The target was a helix-turn-helix domain-containing protein from Oenococcus oeni, possibly just one domain of the full protein.

Target sequence: MENKPNIAKNIREIRIKEDLTQEKLAELSGLSINFVSRLERSNNQNVSINKLEAIASALKVDIWRLLKSNDSEINKKEFPLHTKILFDKLSEFDPERSDRISKTILSLLEELELKQK

The site lay mostly on helices, with some loop residues, and presented charged, polar and hydrophobic side chains. The binder was an antibody Fv whose chains, VH and VL, are each numbered sequentially.

Starting binder: VH: QVQLKESGPGLVAPSQSLSITCTVSGFSVAYYDFNWVRQPPEKGLEWLGMIFADDDLNYNSALKSRLSITKDNSKSQVFLKMNSLQTDDTARYYCAMAEDNFGLDYWGQGTLVTVSA VL: NIMMTQSPSSLAVSAGEKVTMSCKSSQSLFDSDNNKNYLAWYQQKPGQSPKLLIYWGSTRESGVPDRFTGSGSGTDFTLTINSVQTEDLAVYYCHQDYDGQTFGGGTKLEIK

The predicted pose of the binder on its target:
């Protein structure tokens, strides 16, 4: 078990549910849109408790909703072997590098889909 | 091989609207953020705004009422529209992007737009 | 809105000399949660697009020579070129992306 909070994902999901843009969330929380965008894009961005409370208030939720453990974490037992190996390899990189590699893979997959048509 | 290429009207009359297209190759406009920056002749750089990968926007507050940034993922294009042009809007207009949220490490060549009666 | 002030506006030096230029912001660019200064330096050679040199105040972009050094924190930042080469002829811009984005007015470097 490592039920770590995924603050980035929790904020993004609640914000989208409330039909808010990142600009509007930033305005309501008194933070810059740059800060909100960085926080949502990486689970490795730190946020002070005061800023997190401002975000929770802007989203009209208790702060624990933002700290909630990610129970929907991918269950590796449900994936084929090489899918699991790929996730393990990507997890070995630091978060910024892992995200860059993942973006490149997603771009390649998009190109392959276009060629199939 | 990443390329950003701006394409614009060249000459525009005052009070008209400017439309500039940034055509992107090598990166997916659906997964990266794109910025518009202008540079009047013999003057400094001015950030105009950006469109995030998820379509959220951030505009230069001084110009926000005149700007519209959009994109078309299927055409790999990002668009800048600026209304109510005046002669001091004469500038070279660049599109730029950050591969990671570090800084603008990819720039187009820019396209010169002259606003003249 | 964050204002960025660069000084000097221009300078001329001989090749091999050390150059220092200043960038000051109207408010702190330091993110204490992530220990990052959201300050970048760009080089723009005549007739070219800007090129990223330094981000986070002091981190060199890949491929940038180590003669370029960024330093400072908060509101006061410095770009240093420790042995100017002839190809360093350019205008240098600082840039903040702490809140919105703002470029400084630039420092023009001439070699001679």
């Amino acid at each position: 078990m490592e039920n770590k909070p995924n603050i980035a994902k929790n904020i993004r999901e609640i914000r989208i549910k409330e039909d808010l843009t990142q600009e509007k969330l930033a305005e309501l929380s008194g933070l810059s849109i740059n800060f909100v965008s960085r926080l949502e894009r990486s689970n490795n961005q730190n946020v002070s408790i005061n800023k997190l409370e401002a975000i929770a208030s802007a989203l009209k939720v208790d702060i624990w909703r933002l700290l909630k453990s990610n129970d929907s974490e991918i269950n590796k037992k449900e994936f084929p072997l090489h899918t699991k190996i790929l996730f393990d390899k990507l997890s070995e990189f630091d978060p910024e590098r892992s995200d860059r590699i993942s973006k490149t893979i997603l771009s390649l997959l998009e190109e392959l889909e276009l060629k199939q048509k | 091989q990443v390329q950003l290429k701006e394409s614009g009207p060249g000459l525009v009359a005052p009070s008209q609207s400017l439309s500039i297209t940034c055509t992107v190759s090598g990166f997916s406009v659906a997964y990266y953020d794109f910025n518009w920056v202008r540079q009047p002749p013999e003057k400094g750089l001015e950030w105009l705004g950006m469109i995030f990968a998820d379509d959220d926007l951030n505009y230069n507050s001084a110009l926000k009422s005149r700007l519209s940034i959009t994109k078309d993922n299927s055409k790999s294009q990002v668009f800048l529209k600026m209304n109510s042009l005046q002669t001091d809007d004469t500038a070279r207009y660049y599109c730029a992007m950050a591969e990671d949220n570090f800084g603008l490490d990819y720039w187009g060549q820019g396209t010169l737009v002259t606003v003249s009666a | 809105n964050i204002m960025m002030t660069q000084s000097p506006s221009s300078l001329a030096v001989s090749a091999g000399e050390k150059v220092t230029m200043s960038c000051k912001s109207s408010q702190s660019l330091f993110d204490s949660d992530n220990n990052k200064n959201y300050l970048a330096w760009y080089q723009q050679k005549p007739g070219q697009s800007p090129k990223l040199l330094i981000y986070w105040g002091s981190t060199r972009e890949s491929g940038v020579p180590d003669r370029f050094t960024g330093s400072g924190s908060g509101t006061d930042f410095t770009l240093t070129i420790n042995s100017v080469q002839t190809e360093d002829l350019a205008v240098y811009y600082c840039h903040q992306d702490y809140d919105g984005q703002t470029f400084g007015g630039g420092t023009k470097l001439e070699i001679k």

All structures and binding outcomes here were computed, and none was measured. The starting binder, which served as the first running best, could not be placed on the target with confidence.

## Round 1

With VH D33E/VL G100D, predicted affinity stayed about where it was. The edits lengthened an acid in CDR-H1 and added one to CDR-L3. The pose remained uncertain, and neither was kept.

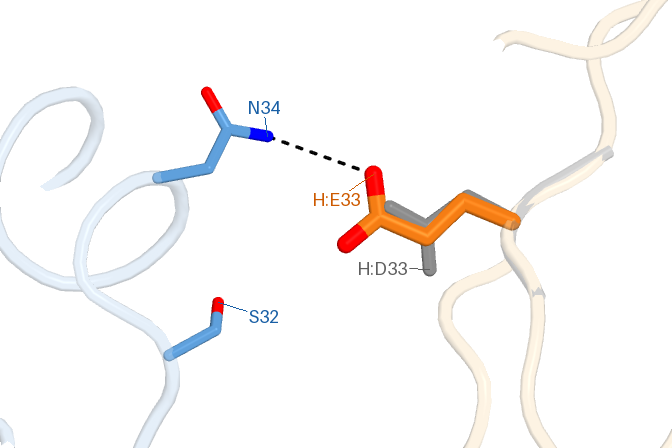
VH D33E near target S32 and N34, with the old binder overlaid on the new pose (old side chain gray, new orange, target residues blue). Throughout, dashed lines are the polar contacts of just the one model drawn; the text goes by what most predictions agree on, which may be fewer bonds.

## Round 2

VH D56Y rendered the binder less potent at binding in the prediction. A small CDR-H2 acid had become a bulky aromatic, but there were no reliable contacts to explain the loss. The edit was dropped.

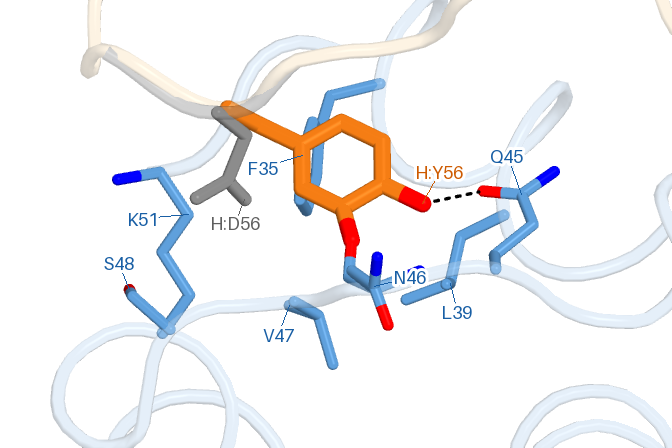
VH D56Y near target F35, N46, V47 and K51, with the old binder overlaid on the new pose.

## Round 3

With VH S28N/VL D97Y in place, the modelled binder plausibly bound worse. CDR-H1 gained an amide and CDR-L3 traded an acid for a ring. Without a settled pose, neither could be singled out, and both were discarded.

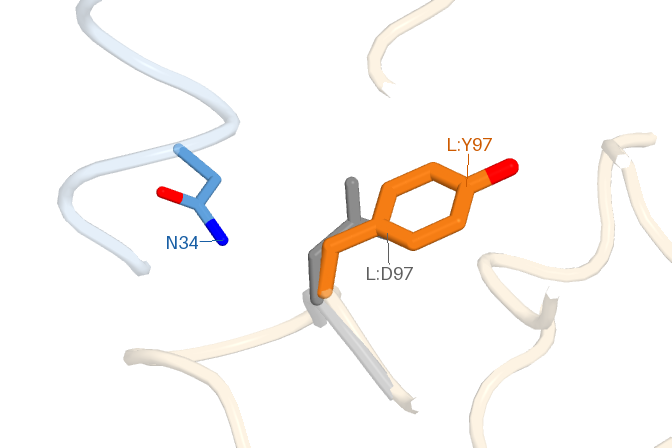
VL D97Y near target N34, with the old binder overlaid on the new pose.

## Round 4

According to the model, VH D56T/VL D97N likely had little effect on binding. Replacing two acids with neutral polar residues left the placement unresolved, and the starting binder remained the running best.

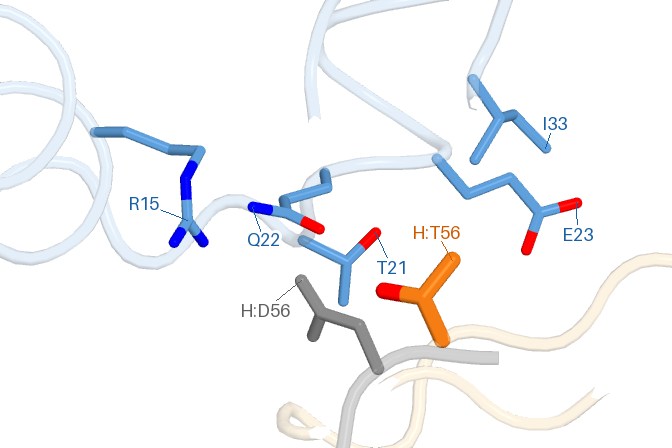
VH D56T with target R15, T21, Q22, E23 and I33.

## Round 5

With VL D97N alone, computed affinity again held about level. Neutralizing this acid produced no dependable pose and was not kept. Together with round 4, this suggested that VH D56T had also done little.

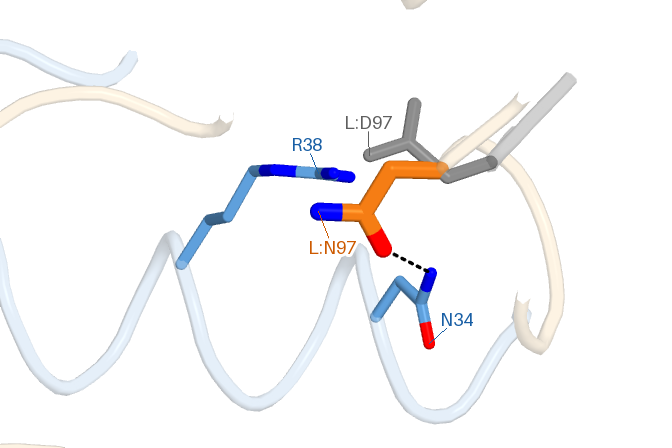
VL D97N with target N34 and R38.

## Round 6

VH D56S/VL N34S rendered the binder far more potent in predicted binding, and a confident pose emerged. VH S56 hydrogen-bonded to the backbone of target Q22 and E23 and packed against E23. VL S34, in CDR-L1, only grazed target N44 and N46.

Removing an acid beside target E23 may have relieved repulsion. Yet threonine and tyrosine had also removed that charge without evident benefit, so serine's small, unbranched shape may have mattered too. Neither edit was tested alone, and the credit belonged to the pair, which entered the running best.

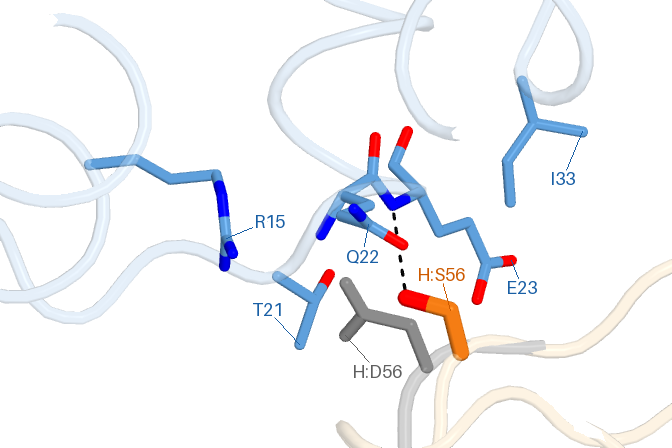
VH D56S with target R15, T21, Q22, E23 and I33.

## Round 7

With VL D33S in place, the binder was predicted to bind far worse. This CDR-L1 aspartate had formed a salt bridge with target K51, hydrogen-bonded to the S48 backbone, and packed against F35, V47 and K51. Serine left no reliable pose, suggesting that a short, neutral hydroxyl could not replace the carboxylate. The aspartate stayed.

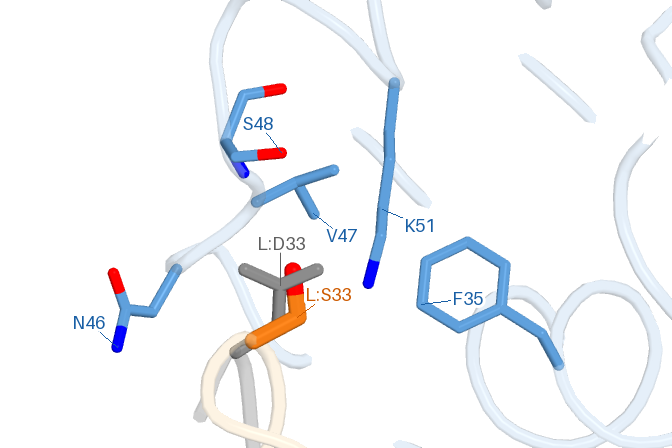
VL D33S near target F35, V47, S48 and K51, with the variant overlaid on the earlier pose.

## Round 8

The model indicated that VH D54T likely diminished binding greatly. In CDR-H2, VH D54 had paired with target R15, hydrogen-bonded to the Q22 backbone, and rested against T21 and Q22. Threonine cannot form a salt bridge, which may explain why the pose became uncertain. The edit was rejected.

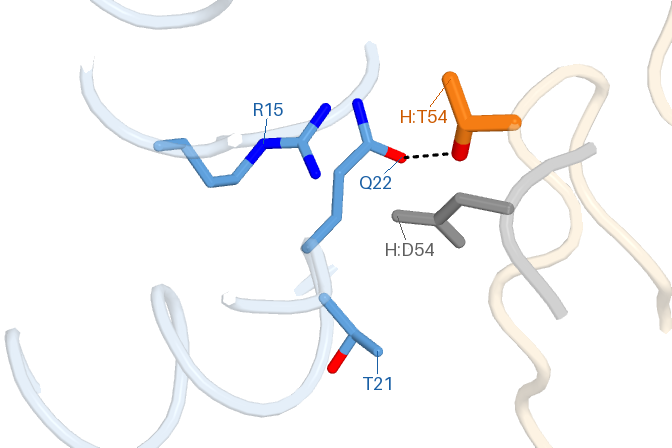
VH D54T with target R15, T21 and Q22.

## Round 9

With VL D33V/D97L, predicted affinity fell sharply. Valine removed the charge facing target K51, while leucine replaced an aspartate whose backbone had hydrogen-bonded to target N34 and R38. The pose was no longer dependable, and both edits were dropped. Round 7 suggested that losing VL D33 could have been enough, leaving the leucine's share unknown.

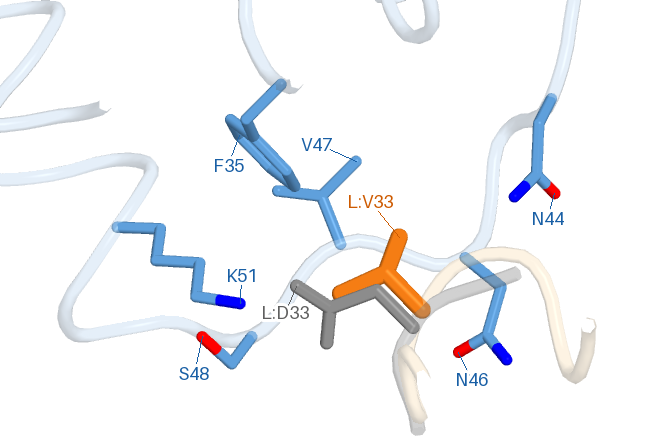
VL D33V near target F35, V47, S48 and K51, with the variant overlaid on the earlier pose.

## Round 10

VH G103T rendered the binder more potent at binding, as modelled. Neither residue at this CDR-H3 position touched the target consistently, but contacts shifted elsewhere. Neighbouring VH F102 gained packing against target N34, and target R38 switched its salt bridge from VL D31 to VL D97. VH F52 lost its contact with target S37, as did VL D33 with target V47.

Threonine is less flexible than glycine and may have helped indirectly by restraining the loop. This design became the running best.

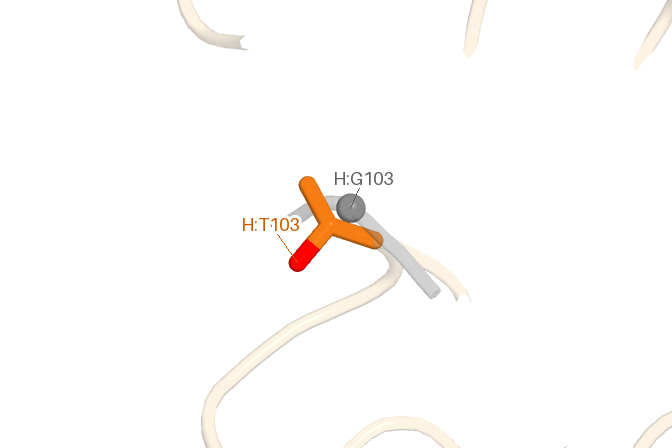
VH G103T, with no target residue close enough to be drawn.

## Round 11

With VH A98E/VL Q101N in place, the computed binder plausibly bound worse. VH position 98 made no lasting target contact before or after, and VL N101 merely brushed target N34.

VH F102 lost its packing against target N34 and picked up R41, while the VH F52 and VL D33 contacts lost in round 10 returned. This partial reversal hinted that the seating of VH F102 mattered. Neither edit was kept.

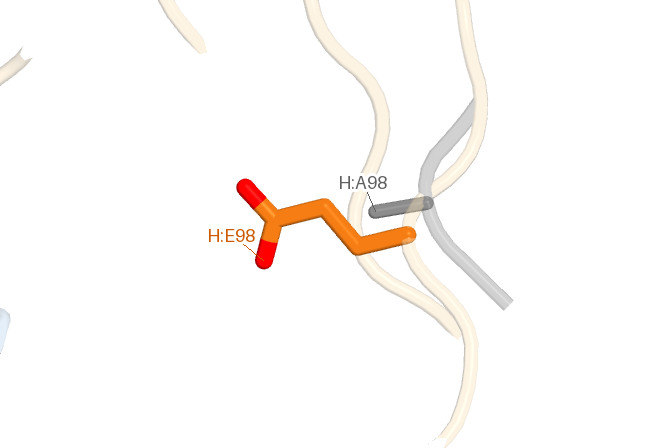
VH A98E, with no target residue close enough to be drawn.

## Round 12

By the model's account, VH D105G likely left binding about the same. Neither aspartate nor glycine at this CDR-H3 position engaged the target steadily, consistent with the flat result. The running best was unchanged.

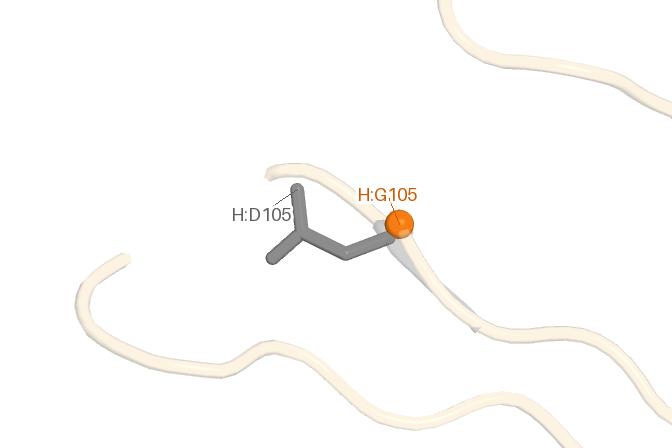
VH D105G, with the old binder overlaid on the new pose and no target residue close enough to be drawn.

## Round 13

With VH F102Y, modelled affinity dropped steeply. Phenylalanine had packed against target N34, S37 and R38, whereas tyrosine kept only S37 and R38. The added hydroxyl may have lacked room or a polar partner, shifting the ring. As in round 11, VH F52 regained target S37 and VL D33 regained target V47 without making up the loss. Phenylalanine was retained.

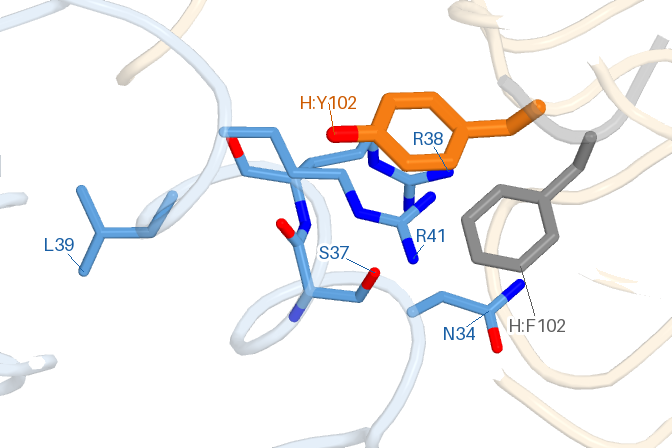
VH F102Y with target N34, S37, R38 and R41.

## Round 14

VH D33E/VL D31E rendered the binder more potent in predicted binding. VH E33 preserved the aspartate's salt bridge with target R41. VL D31 had only skimmed target F35 and K51, but the glutamate packed against F35 and formed a salt bridge with K51. Nearby, VL D33 regained target V47, and VL S34 came to rest against target Q45.

Glutamate carries the same charge one methylene farther out, and that reach plausibly suited CDR-L1. The edits were not separated, however, and both joined the running best.

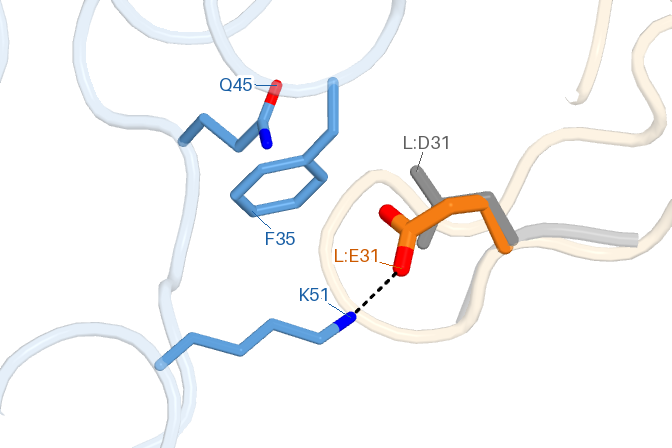
VL D31E with target F35, Q45 and K51.

## Round 15

With VH F52L/E99W in place, the binder was expected to bind worse. VH F52 had covered target I33 and S37, while the smaller leucine reached only I33. VH position 99 had no stable target contact as either residue, and VL S34 lost target Q45. Reduced packing was a plausible cause, though an indirect effect of the tryptophan remained possible. Both were discarded.

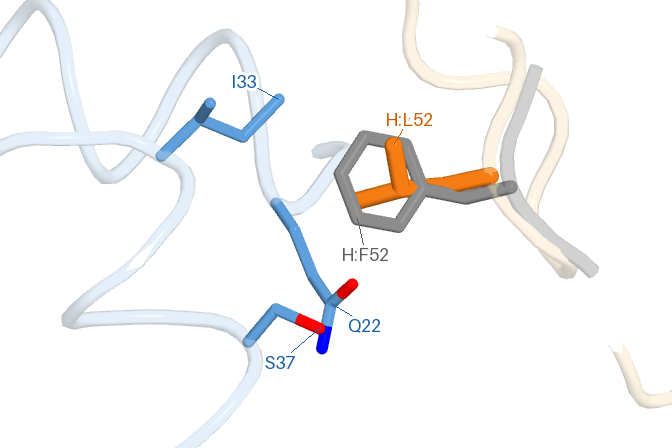
VH F52L near target Q22, I33 and S37, with the old binder overlaid on the new pose.

## Round 16

From what the model showed, VH E99D/VL G100S likely made little difference to binding. VH D99 gained only a glancing contact with target R41. VL S100 kept glycine's hydrogen bond to target N34, which used the binder's backbone and so needed no particular side chain. Neither edit was carried forward.

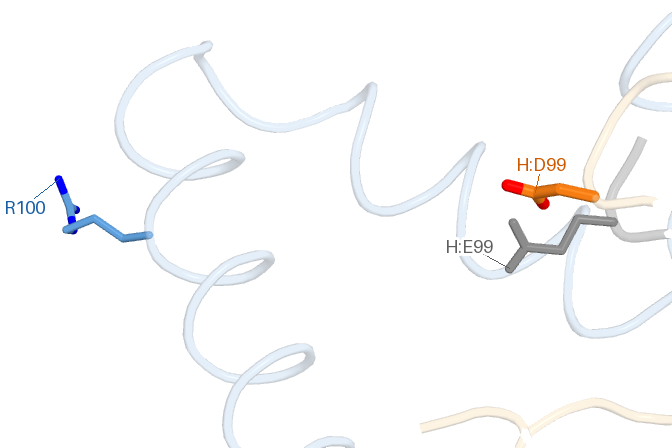
VH E99D with target R100.

## What this target favored

The best design overall came from round 14 and carried VH D33E/D56S/G103T and VL D31E/N34S. It was predicted to bind far better than the start, with moderate confidence in its interface.

Final binder: VH: QVQLKESGPGLVAPSQSLSITCTVSGFSVAYYEFNWVRQPPEKGLEWLGMIFADDSLNYNSALKSRLSITKDNSKSQVFLKMNSLQTDDTARYYCAMAEDNFTLDYWGQGTLVTVSA VL: NIMMTQSPSSLAVSAGEKVTMSCKSSQSLFESDSNKNYLAWYQQKPGQSPKLLIYWGSTRESGVPDRFTGSGSGTDFTLTINSVQTEDLAVYYCHQDYDGQTFGGGTKLEIK

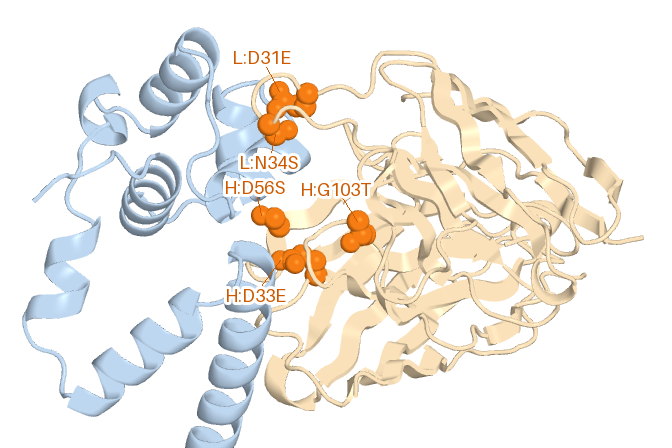
The final complex, with the target pale blue, the binder pale orange and side chains that differ from the start as orange spheres.

The predictions favored acids facing the target's basic residues: VH D54 at R15, VH E33 at R41, VL D97 at R38, and VL E31 and D33 at K51. Single edits supported VH D54 and VL D33 most directly.

They also favored phenylalanine at VH 102, against target N34, S37 and R38, with threonine beside it at VH 103. With less certainty, they favored phenylalanine at VH 52 over target I33 and S37, and serines at VH 56 beside target E23 and at VL 34 beside target Q45.

The changes to avoid, on these predictions, were neutralizing VH D54 or VL D33, adding a hydroxyl to VH F102, and probably placing bulk at VH 56 or shrinking VH F52.